# Fitting a nanobody to methionines and an exposed loop

How does a binder grip a surface that offers mostly greasy side chains and bare backbone? This site combines methionines and a phenylalanine on helices with a glycine-valine-glycine loop, followed by an arginine and an aspartate. A partner must cover the nonpolar atoms without stranding polar groups away from water.

The target is a phosphotransferase system EIIB component type 2/3 domain-containing protein from Eubacteriales.

Target sequence: MVNRKVRILVACGAAIAQSSMLQMMISSYLDKKKVSYDIQKCTFYELQNKIQAWNPDFVYTVGQPPFQMREGLHHDGMSIFTGVGRDKTLAELYDMIQKLEA

Starting nanobody (VHH): QVQLQESGGGLVQAGGSLTLSCAVSGLTFSINAMGWFRQAPGKEREFVAAIFRMIPLTYYTDSVKGRFTISRDNAKNTVFLQMNSLKPEDTAVYYCAAALPGGELDPSDPSSWDYWGQGTQVTVSS

Co-folded model of the target and the binder:
């Protein structure tokens, strides 16, 4: 686990409600786990620029963004958004955070 | 608080079609998903279909795939179940259900659903 805030970026196509739901669910979970984090949201239009400027540790999306990301950066947020399989996906995020280096 | 009212049940011949409706009132902006369950005499309630409010995602139990279609009209706060190619084994009381956001949702588990309608009888004769 790193000794800094974990940076999480959430994104969706045009529907701001989808990324807002990801932000809410991830924030609530990490607050309960007492993880130090920063979270930002954007649309797929902004996503490449936001990745470059902010250098997130993890990117969660609702839907498929129109470009590839480096291995390990992009994660499917559909289960977090719908609630179907949310607990498993959030537990996997927590595990990755604990193994995060640098 | 959410209230659900089903309608459209009745008697239909095998091979026929029927459309069920579920009118939703109350705090409708908070609903994550709507679903249909059914219960035949002497059996447990079983999942039929689900639809999400904010994304075009649906689920169906295997026995109804290709025959039943769940849909919604958000302007009227109404969810529909179009039932085609009906069989005698589809005979049941059909219940509408709603799930609020925030919890784990297993569509097939009745305990994942927060609100229920009163039910409407569908009878399919041979």
């Amino acid at each position: 686990m790193v000794n800094r805030k974990v940076r999480i970026l959430v994104a969706c196509g045009a529907a701001i409600a989808q990324s807002s739901m990801l932000q809410m669910m991830i924030s609530s979970y990490l607050d309960k786990k007492k993880v130090s984090y920063d979270i930002q949201k954007c649309t797929f239009y902004e996503l490449q620029n936001k990745i470059q400027a902010w250098n997130p540790d993890f990117v969660y999306t609702v839907g498929q963004p129109p470009f590839q990301m480096r291995e390990g950066l992009h994660h499917d947020g559909m289960s977090i958004f719908t609630g179907v399989g949310r607990d498993k996906t959030l537990a996997e995020l927590y595990d990755m955070i604990q193994k995060l280096e640098a | 608080q959410v209230q659900l009212q089903e309608s459209g049940g009745g008697l239909v011949q095998a091979g026929g079609s029927l459309t069920l409706s579920c009118a939703v009132s109350g705090l409708t902006f908070s609903i994550n998903a709507m679903g249909w369950f059914r219960q035949a005499p002497g059996k447990e309630r079983e999942f039929v279909a689900a639809i999400f409010r904010m994304i075009p995602l649906t689920y169906y139990t295997d026995s109804v795939k290709g025959r039943f279609t769940i849909s919604r009209d958000n302007a009227k706060n109404t969810v529909f179940l179009q039932m085609n190619s009906l069989k005698p084994e589809d005979t049941a009381v059909y219940y509408c259900a709603a799930a609020l956001p925030g919890g784990e949702l297993d569509p097939s588990d009745p305990s994942s659903w927060d609100y229920w309608g009163q039910g409407t009888q569908v009878t399919v004769s041979s």

Numbering runs sequentially along each chain and follows no antibody scheme. Every structure here, like every gain, loss or tie, is computed rather than measured. Each candidate mutates the reference, meaning the best design so far, in its binding loops, CDR1 to CDR3.

## 1. Position 59

Problem: Binder Y59, in CDR2, only grazes target V84. What follows from Y to K at position 59?

Solution: Predicted affinity falls sharply, and the candidate cannot be placed reliably on the target. So faint a contact does not explain so large a loss.

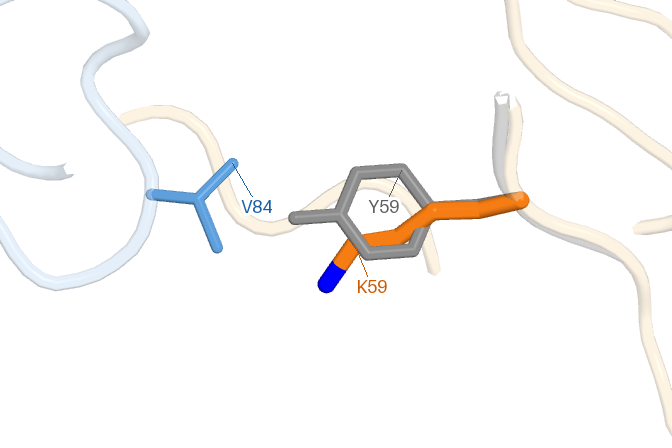
Y to K at position 59, overlaid on the earlier pose near V84, with the old side chain gray, the new one orange and target residues blue. These views use one predicted model apiece and draw its polar contacts as dashes; the discussion ignores those that don't recur across predictions.

## 2. Position 104

Problem: Binder E104, in CDR3, hydrogen-bonds to the backbone of target G85, R86 and D87 and packs against G85 and D87, close to the latter's negative charge. Does E to Q at position 104 help?

Solution: The candidate is predicted to bind far more weakly and has no dependable pose. A carboxylate's strength as an acceptor for backbone NH groups probably outweighs the repulsion.

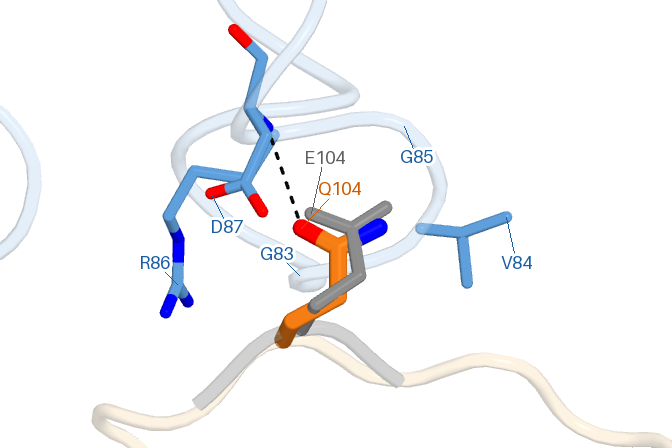
E to Q at position 104, beside target G83 through D87.

## 3. Position 105

Problem: Binder L105, in CDR3, rests on target V84 and shares a backbone-to-backbone hydrogen bond with G83. What does L to D at position 105 do?

Solution: Predicted affinity falls steeply, and the docking becomes uncertain. A charge beside nonpolar V84 is probably costly to strip of water.

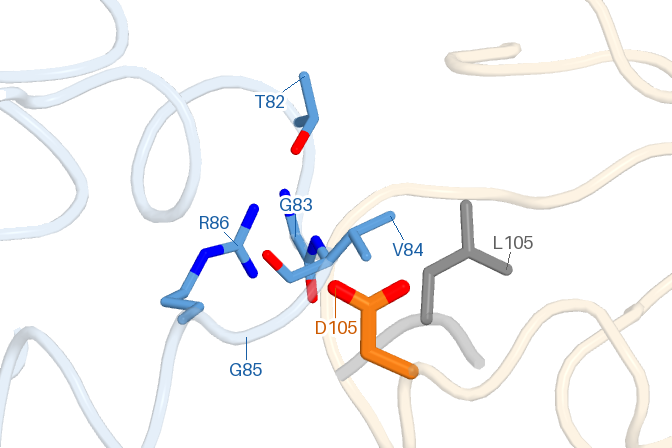
L to D at position 105, overlaid on the earlier pose near target T82 through R86.

## 4. Positions 32 and 104

Problem: Binder N32, in CDR1, hydrogen-bonds to the backbone of target T82, while E104 holds that of G85 through D87. What about N to Q at position 32 with E to T at position 104?

Solution: Much weaker binding is predicted, without a trustworthy pose. Losing the carboxylate could suffice, though either mutation may contribute.

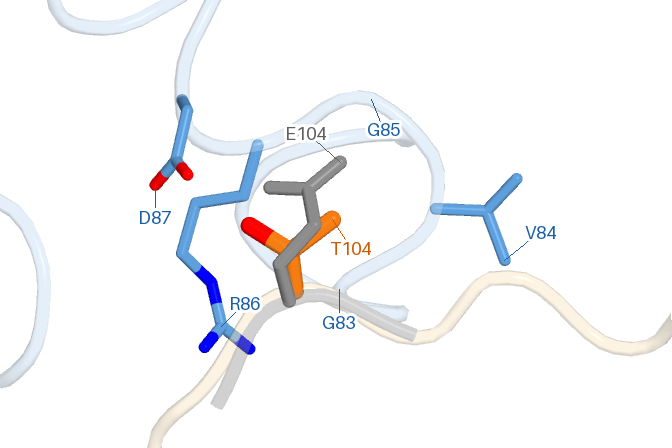
E to T at position 104, overlaid on the earlier pose near target G83 through D87.

## 5. Positions 55 and 104

Problem: Binder I55, in CDR2, lies against target M78 and F81, and E104 grips the target backbone. How does I to F at position 55 fare with E to N at position 104?

Solution: Predicted affinity falls a long way, and no clear pose emerges. Added bulk, the missing carboxylate or both may be responsible.

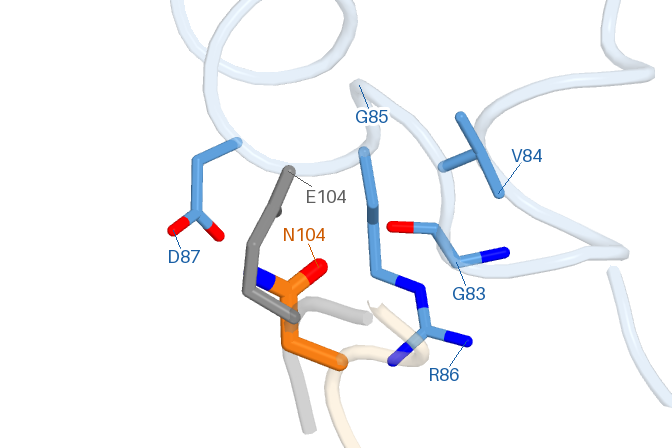
E to N at position 104, beside target G83 through D87.

## 6. Position 101

Problem: Binder P101, in CDR3, just brushes target M21. What comes of P to F at position 101?

Solution: Predicted affinity is about unchanged, so the starting design remains the reference. The ring packs against M21, and binder E104 gains packing with target R86, with no evident net benefit.

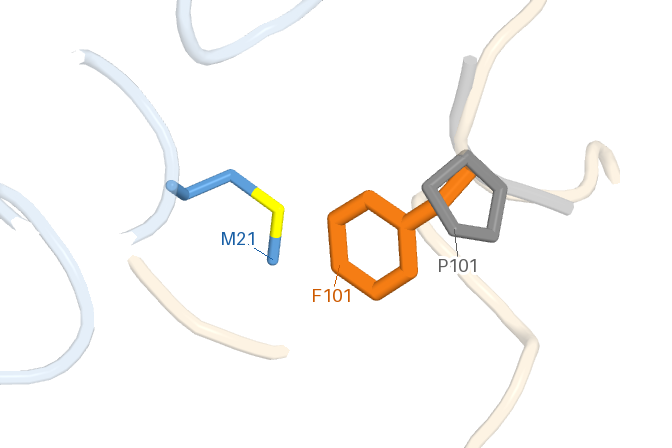
P to F at position 101, beside target M21.

## 7. Position 101

Problem: Given the same light contact between binder P101 and target M21, what does P to T at position 101 do?

Solution: Predicted affinity holds level, and proline stays. Binder T101, M54 and E104 gain packing against target M21, A17 and R86, respectively. Extra contacts alone do not guarantee improvement.

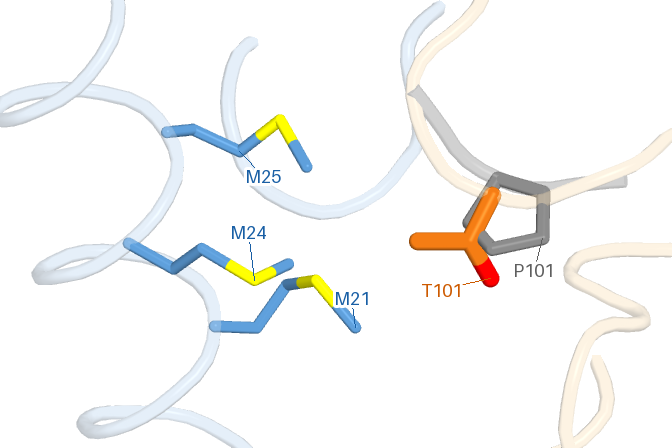
P to T at position 101, near target M21, M24 and M25.

## 8. Position 55

Problem: Binder I55 sits against target M78 and F81. How does I to W at position 55 fare?

Solution: The candidate is predicted to bind much more weakly, and its placement is unreliable. Tryptophan probably needs more room than this spot offers.

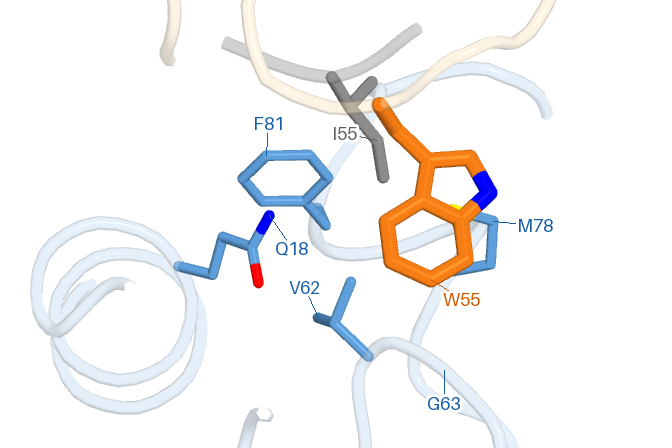
I to W at position 55, among target Q18, V62, M78 and F81.

## 9. Positions 103 and 105

Problem: The backbone of binder G103 hydrogen-bonds to target R86, while L105 bonds to target G83 and leans on V84. What follows from G to K at position 103 plus L to F at position 105?

Solution: Predicted affinity rises, and this candidate becomes the reference. K103 only skims target G83 and R86, while F105 keeps the backbone bond and packs against G83. Binder I55 loses its packing with target M78. A flat ring may suit the exposed backbone of a glycine, but neither mutation can be credited alone.

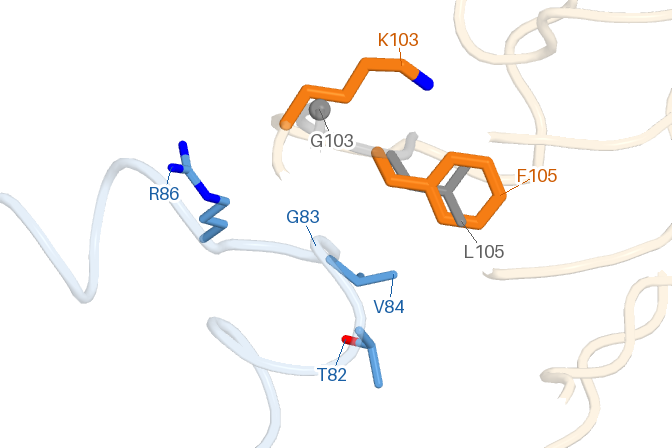
G to K at position 103 and L to F at position 105, near target T82, G83, V84 and R86.

## 10. Position 102

Problem: Binder G102, in CDR3, lightly contacts target M25 and R86. What does G to L at position 102 bring?

Solution: Predicted affinity falls, so glycine stays. Leucine merely grazes target M24, M25 and R86, although the backbone of binder P101 gains a hydrogen bond to R86. The loop may need glycine's flexibility.

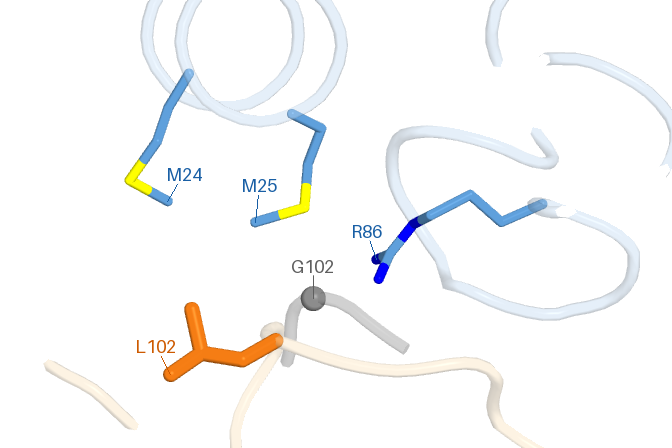
G to L at position 102, near target M24, M25 and R86.

## 11. Position 101

Problem: In the current reference, binder P101 brushes target M25. What does P to F at position 101 do here?

Solution: The candidate is predicted to bind more tightly and becomes the reference. The ring packs against both target M21 and M25, whose flexible, sulfur-bearing chains suit aromatic partners. The same mutation is neutral in candidate 6, so the changes at 103 and 105 may reposition the loop.

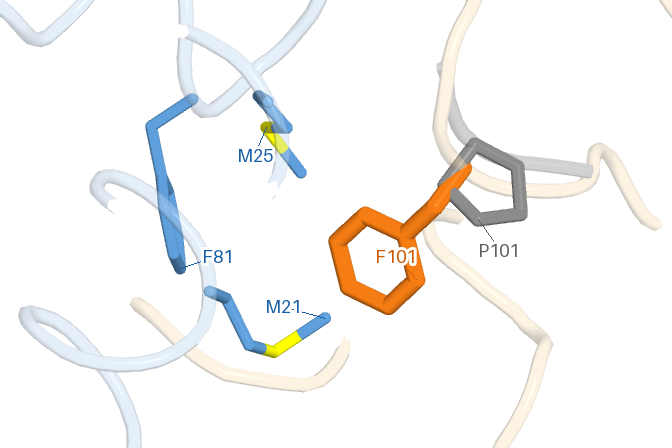
P to F at position 101, among target M21, M25 and F81.

## 12. Position 101

Problem: Binder F101 spans target M21 and M25. What about F to W at position 101?

Solution: Predicted affinity hardly moves, and phenylalanine stays. Tryptophan keeps both contacts and adds target M24, suggesting that the smaller ring already covers the useful surface.

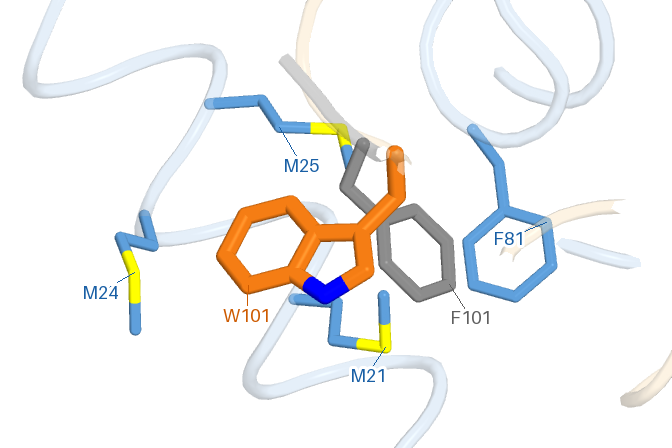
F to W at position 101, among target M21, M24, M25 and F81.

## 13. Positions 59 and 105

Problem: Binder Y59 grazes target V84, and F105 packs and bonds with target G83. What follows from Y to V at position 59 with F to L at position 105?

Solution: Weaker binding is predicted, and the reference stands. V59 has no persistent target contact, while L105 keeps both interactions with G83. Losing either ring could account for the decline.

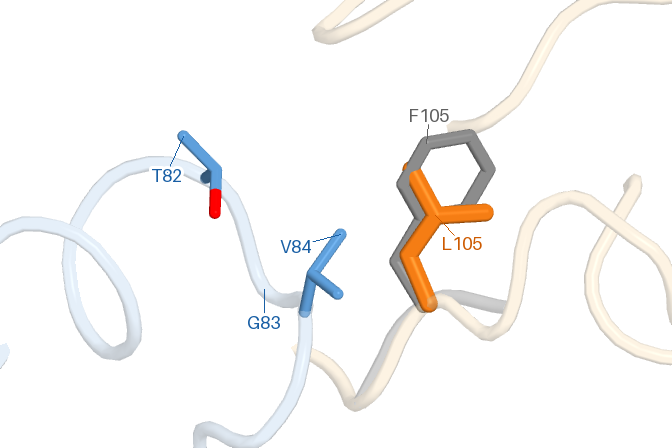
F to L at position 105, beside target T82, G83 and V84.

## 14. Position 55

Problem: Binder I55 now packs only against target F81. How does I to V at position 55 fare?

Solution: Predicted affinity rises, and the mutation joins the reference. V55 meets both target M78 and F81, and binder L57 also settles against M78. Trimming one carbon plausibly lets CDR2 sit closer, consistent with tryptophan's poor showing.

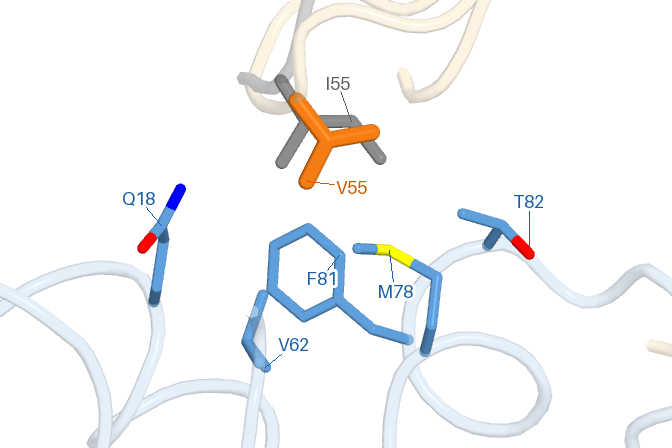
I to V at position 55, among target Q18, V62, M78, F81 and T82.

## 15. Position 105

Problem: Binder F105 lies on target G83 and bonds to its backbone. What does F to Y at position 105 change?

Solution: Predicted affinity falls sharply. Tyrosine keeps both interactions and adds packing with target V84, so the contacts do not explain the loss. One possibility is a hydroxyl buried without a partner.

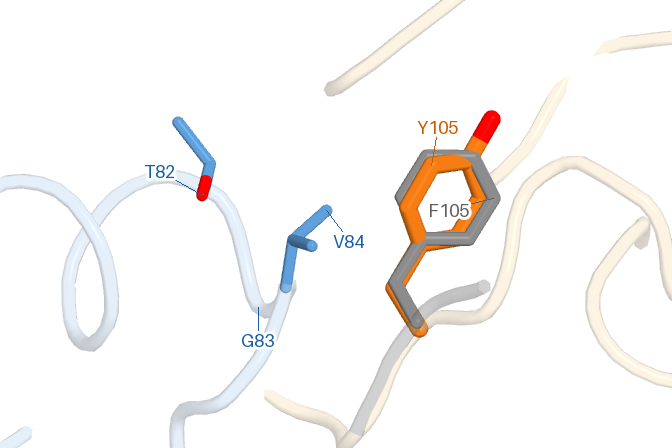
F to Y at position 105, beside target T82, G83 and V84.

## 16. Position 57

Problem: Binder L57, in CDR2, rests against target M78. Does L to I at position 57 matter?

Solution: The candidate is predicted to bind about as tightly, and leucine stays. Isoleucine also contacts M78, which apparently accepts either branching pattern.

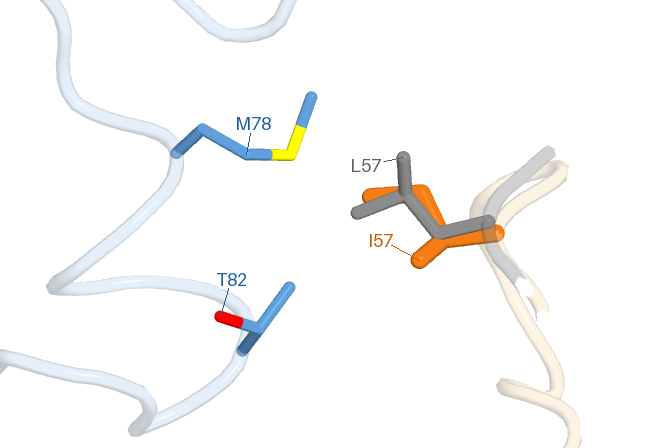
L to I at position 57, near target M78 and T82.

## 17. Positions 55 and 104

Problem: Binder V55 contacts target M78 and F81, and E104 bonds to the backbone of target G85 through D87. What about V to L at position 55 with E to P at position 104?

Solution: Predicted affinity falls heavily, leaving no credible pose. Proline cannot supply the carboxylate's hydrogen bonds, and leucine may crowd its neighbours, but the effects are not separated.

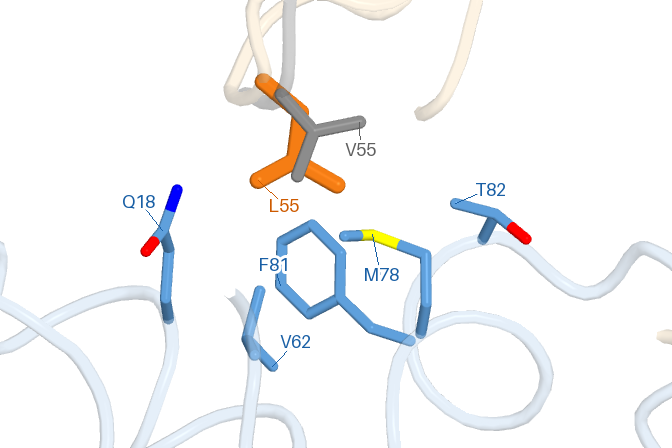
V to L at position 55, among target Q18, V62, M78, F81 and T82.

## 18. Positions 102 and 103

Problem: Binder G102 skims target R86, and K103 skims target G83 and R86. What comes of G to D at position 102 with K to R at position 103?

Solution: Far weaker binding is predicted. Both contacts stay slight, with no salt bridge from D102 to R86. Binder E104 gains packing with R86, but F101 loses its packing with target M25. Replacing glycine may distort the loop, though arginine could share the blame.

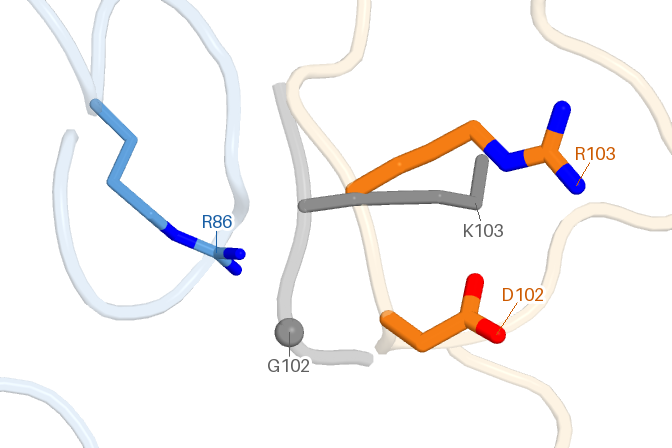
G to D at position 102 and K to R at position 103, near target R86.

## 19. Positions 32 and 57

Problem: Binder N32 hydrogen-bonds to the backbone of target T82, and L57 lies against target M78. How does N to T at position 32 fare with L to E at position 57?

Solution: Predicted affinity falls greatly, and the reference stands. T32 loses the bond and only brushes target F81 and T82, while E57 puts a charged side chain against nonpolar M78. Either change could be costly.

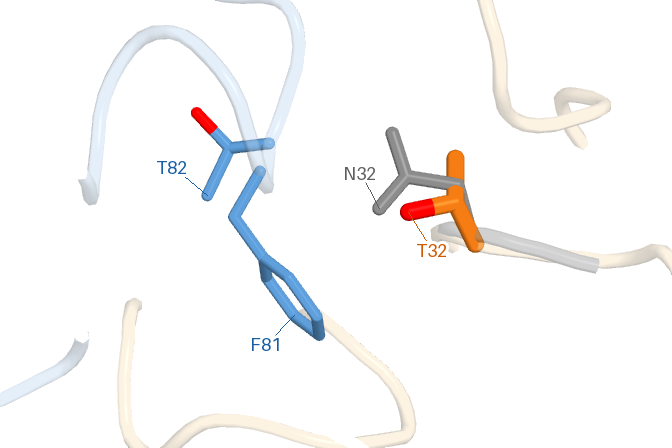
N to T at position 32, near target F81 and T82.

## The resulting design

The best design is candidate 14, predicted to bind far more tightly than the start. It carries I to V at position 55, P to F at position 101, G to K at position 103 and L to F at position 105.

Final sequence: QVQLQESGGGLVQAGGSLTLSCAVSGLTFSINAMGWFRQAPGKEREFVAAIFRMVPLTYYTDSVKGRFTISRDNAKNTVFLQMNSLKPEDTAVYYCAAALFGKEFDPSDPSSWDYWGQGTQVTVSS

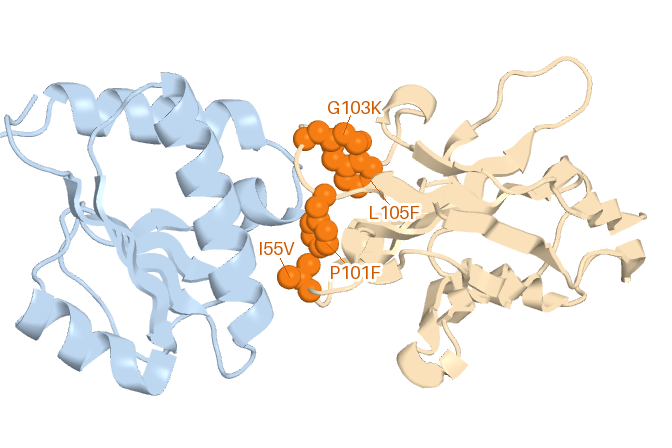
The final complex, with the target pale blue, the binder pale orange and the mutated side chains as orange spheres.

## What this target wants

The final interface is modelled with confidence. Along the target's loop, the predictions favor glutamate at binder position 104, bonding to the backbone of G85, R86 and D87 despite the nearby like charge. They also favor phenylalanine at 105 over target G83 and glycine at 102. Lysine at 103 is carried along, its own contribution unknown.

Against the helices, they favor nonpolar side chains of fitting size: a small valine at 55 for target M78 and F81, leucine or isoleucine at 57 for M78, and, with the mutations at 103 and 105 present, phenylalanine or tryptophan at 101 for M21 and M25.

Binder N32 bonds to the backbone of target T82 but is never mutated alone. Untested binder residues complete the interface: F52 on target T82, P107 on V84, and M54 on A17, M21 and F81, with its backbone bonding to Q18.

The predictions argue against replacing E104, and against tryptophan at 55, lysine at 59, leucine at 102, and aspartate or tyrosine at 105. Overall, they favor a carboxylate on the exposed backbone, supported by closely fitted nonpolar packing.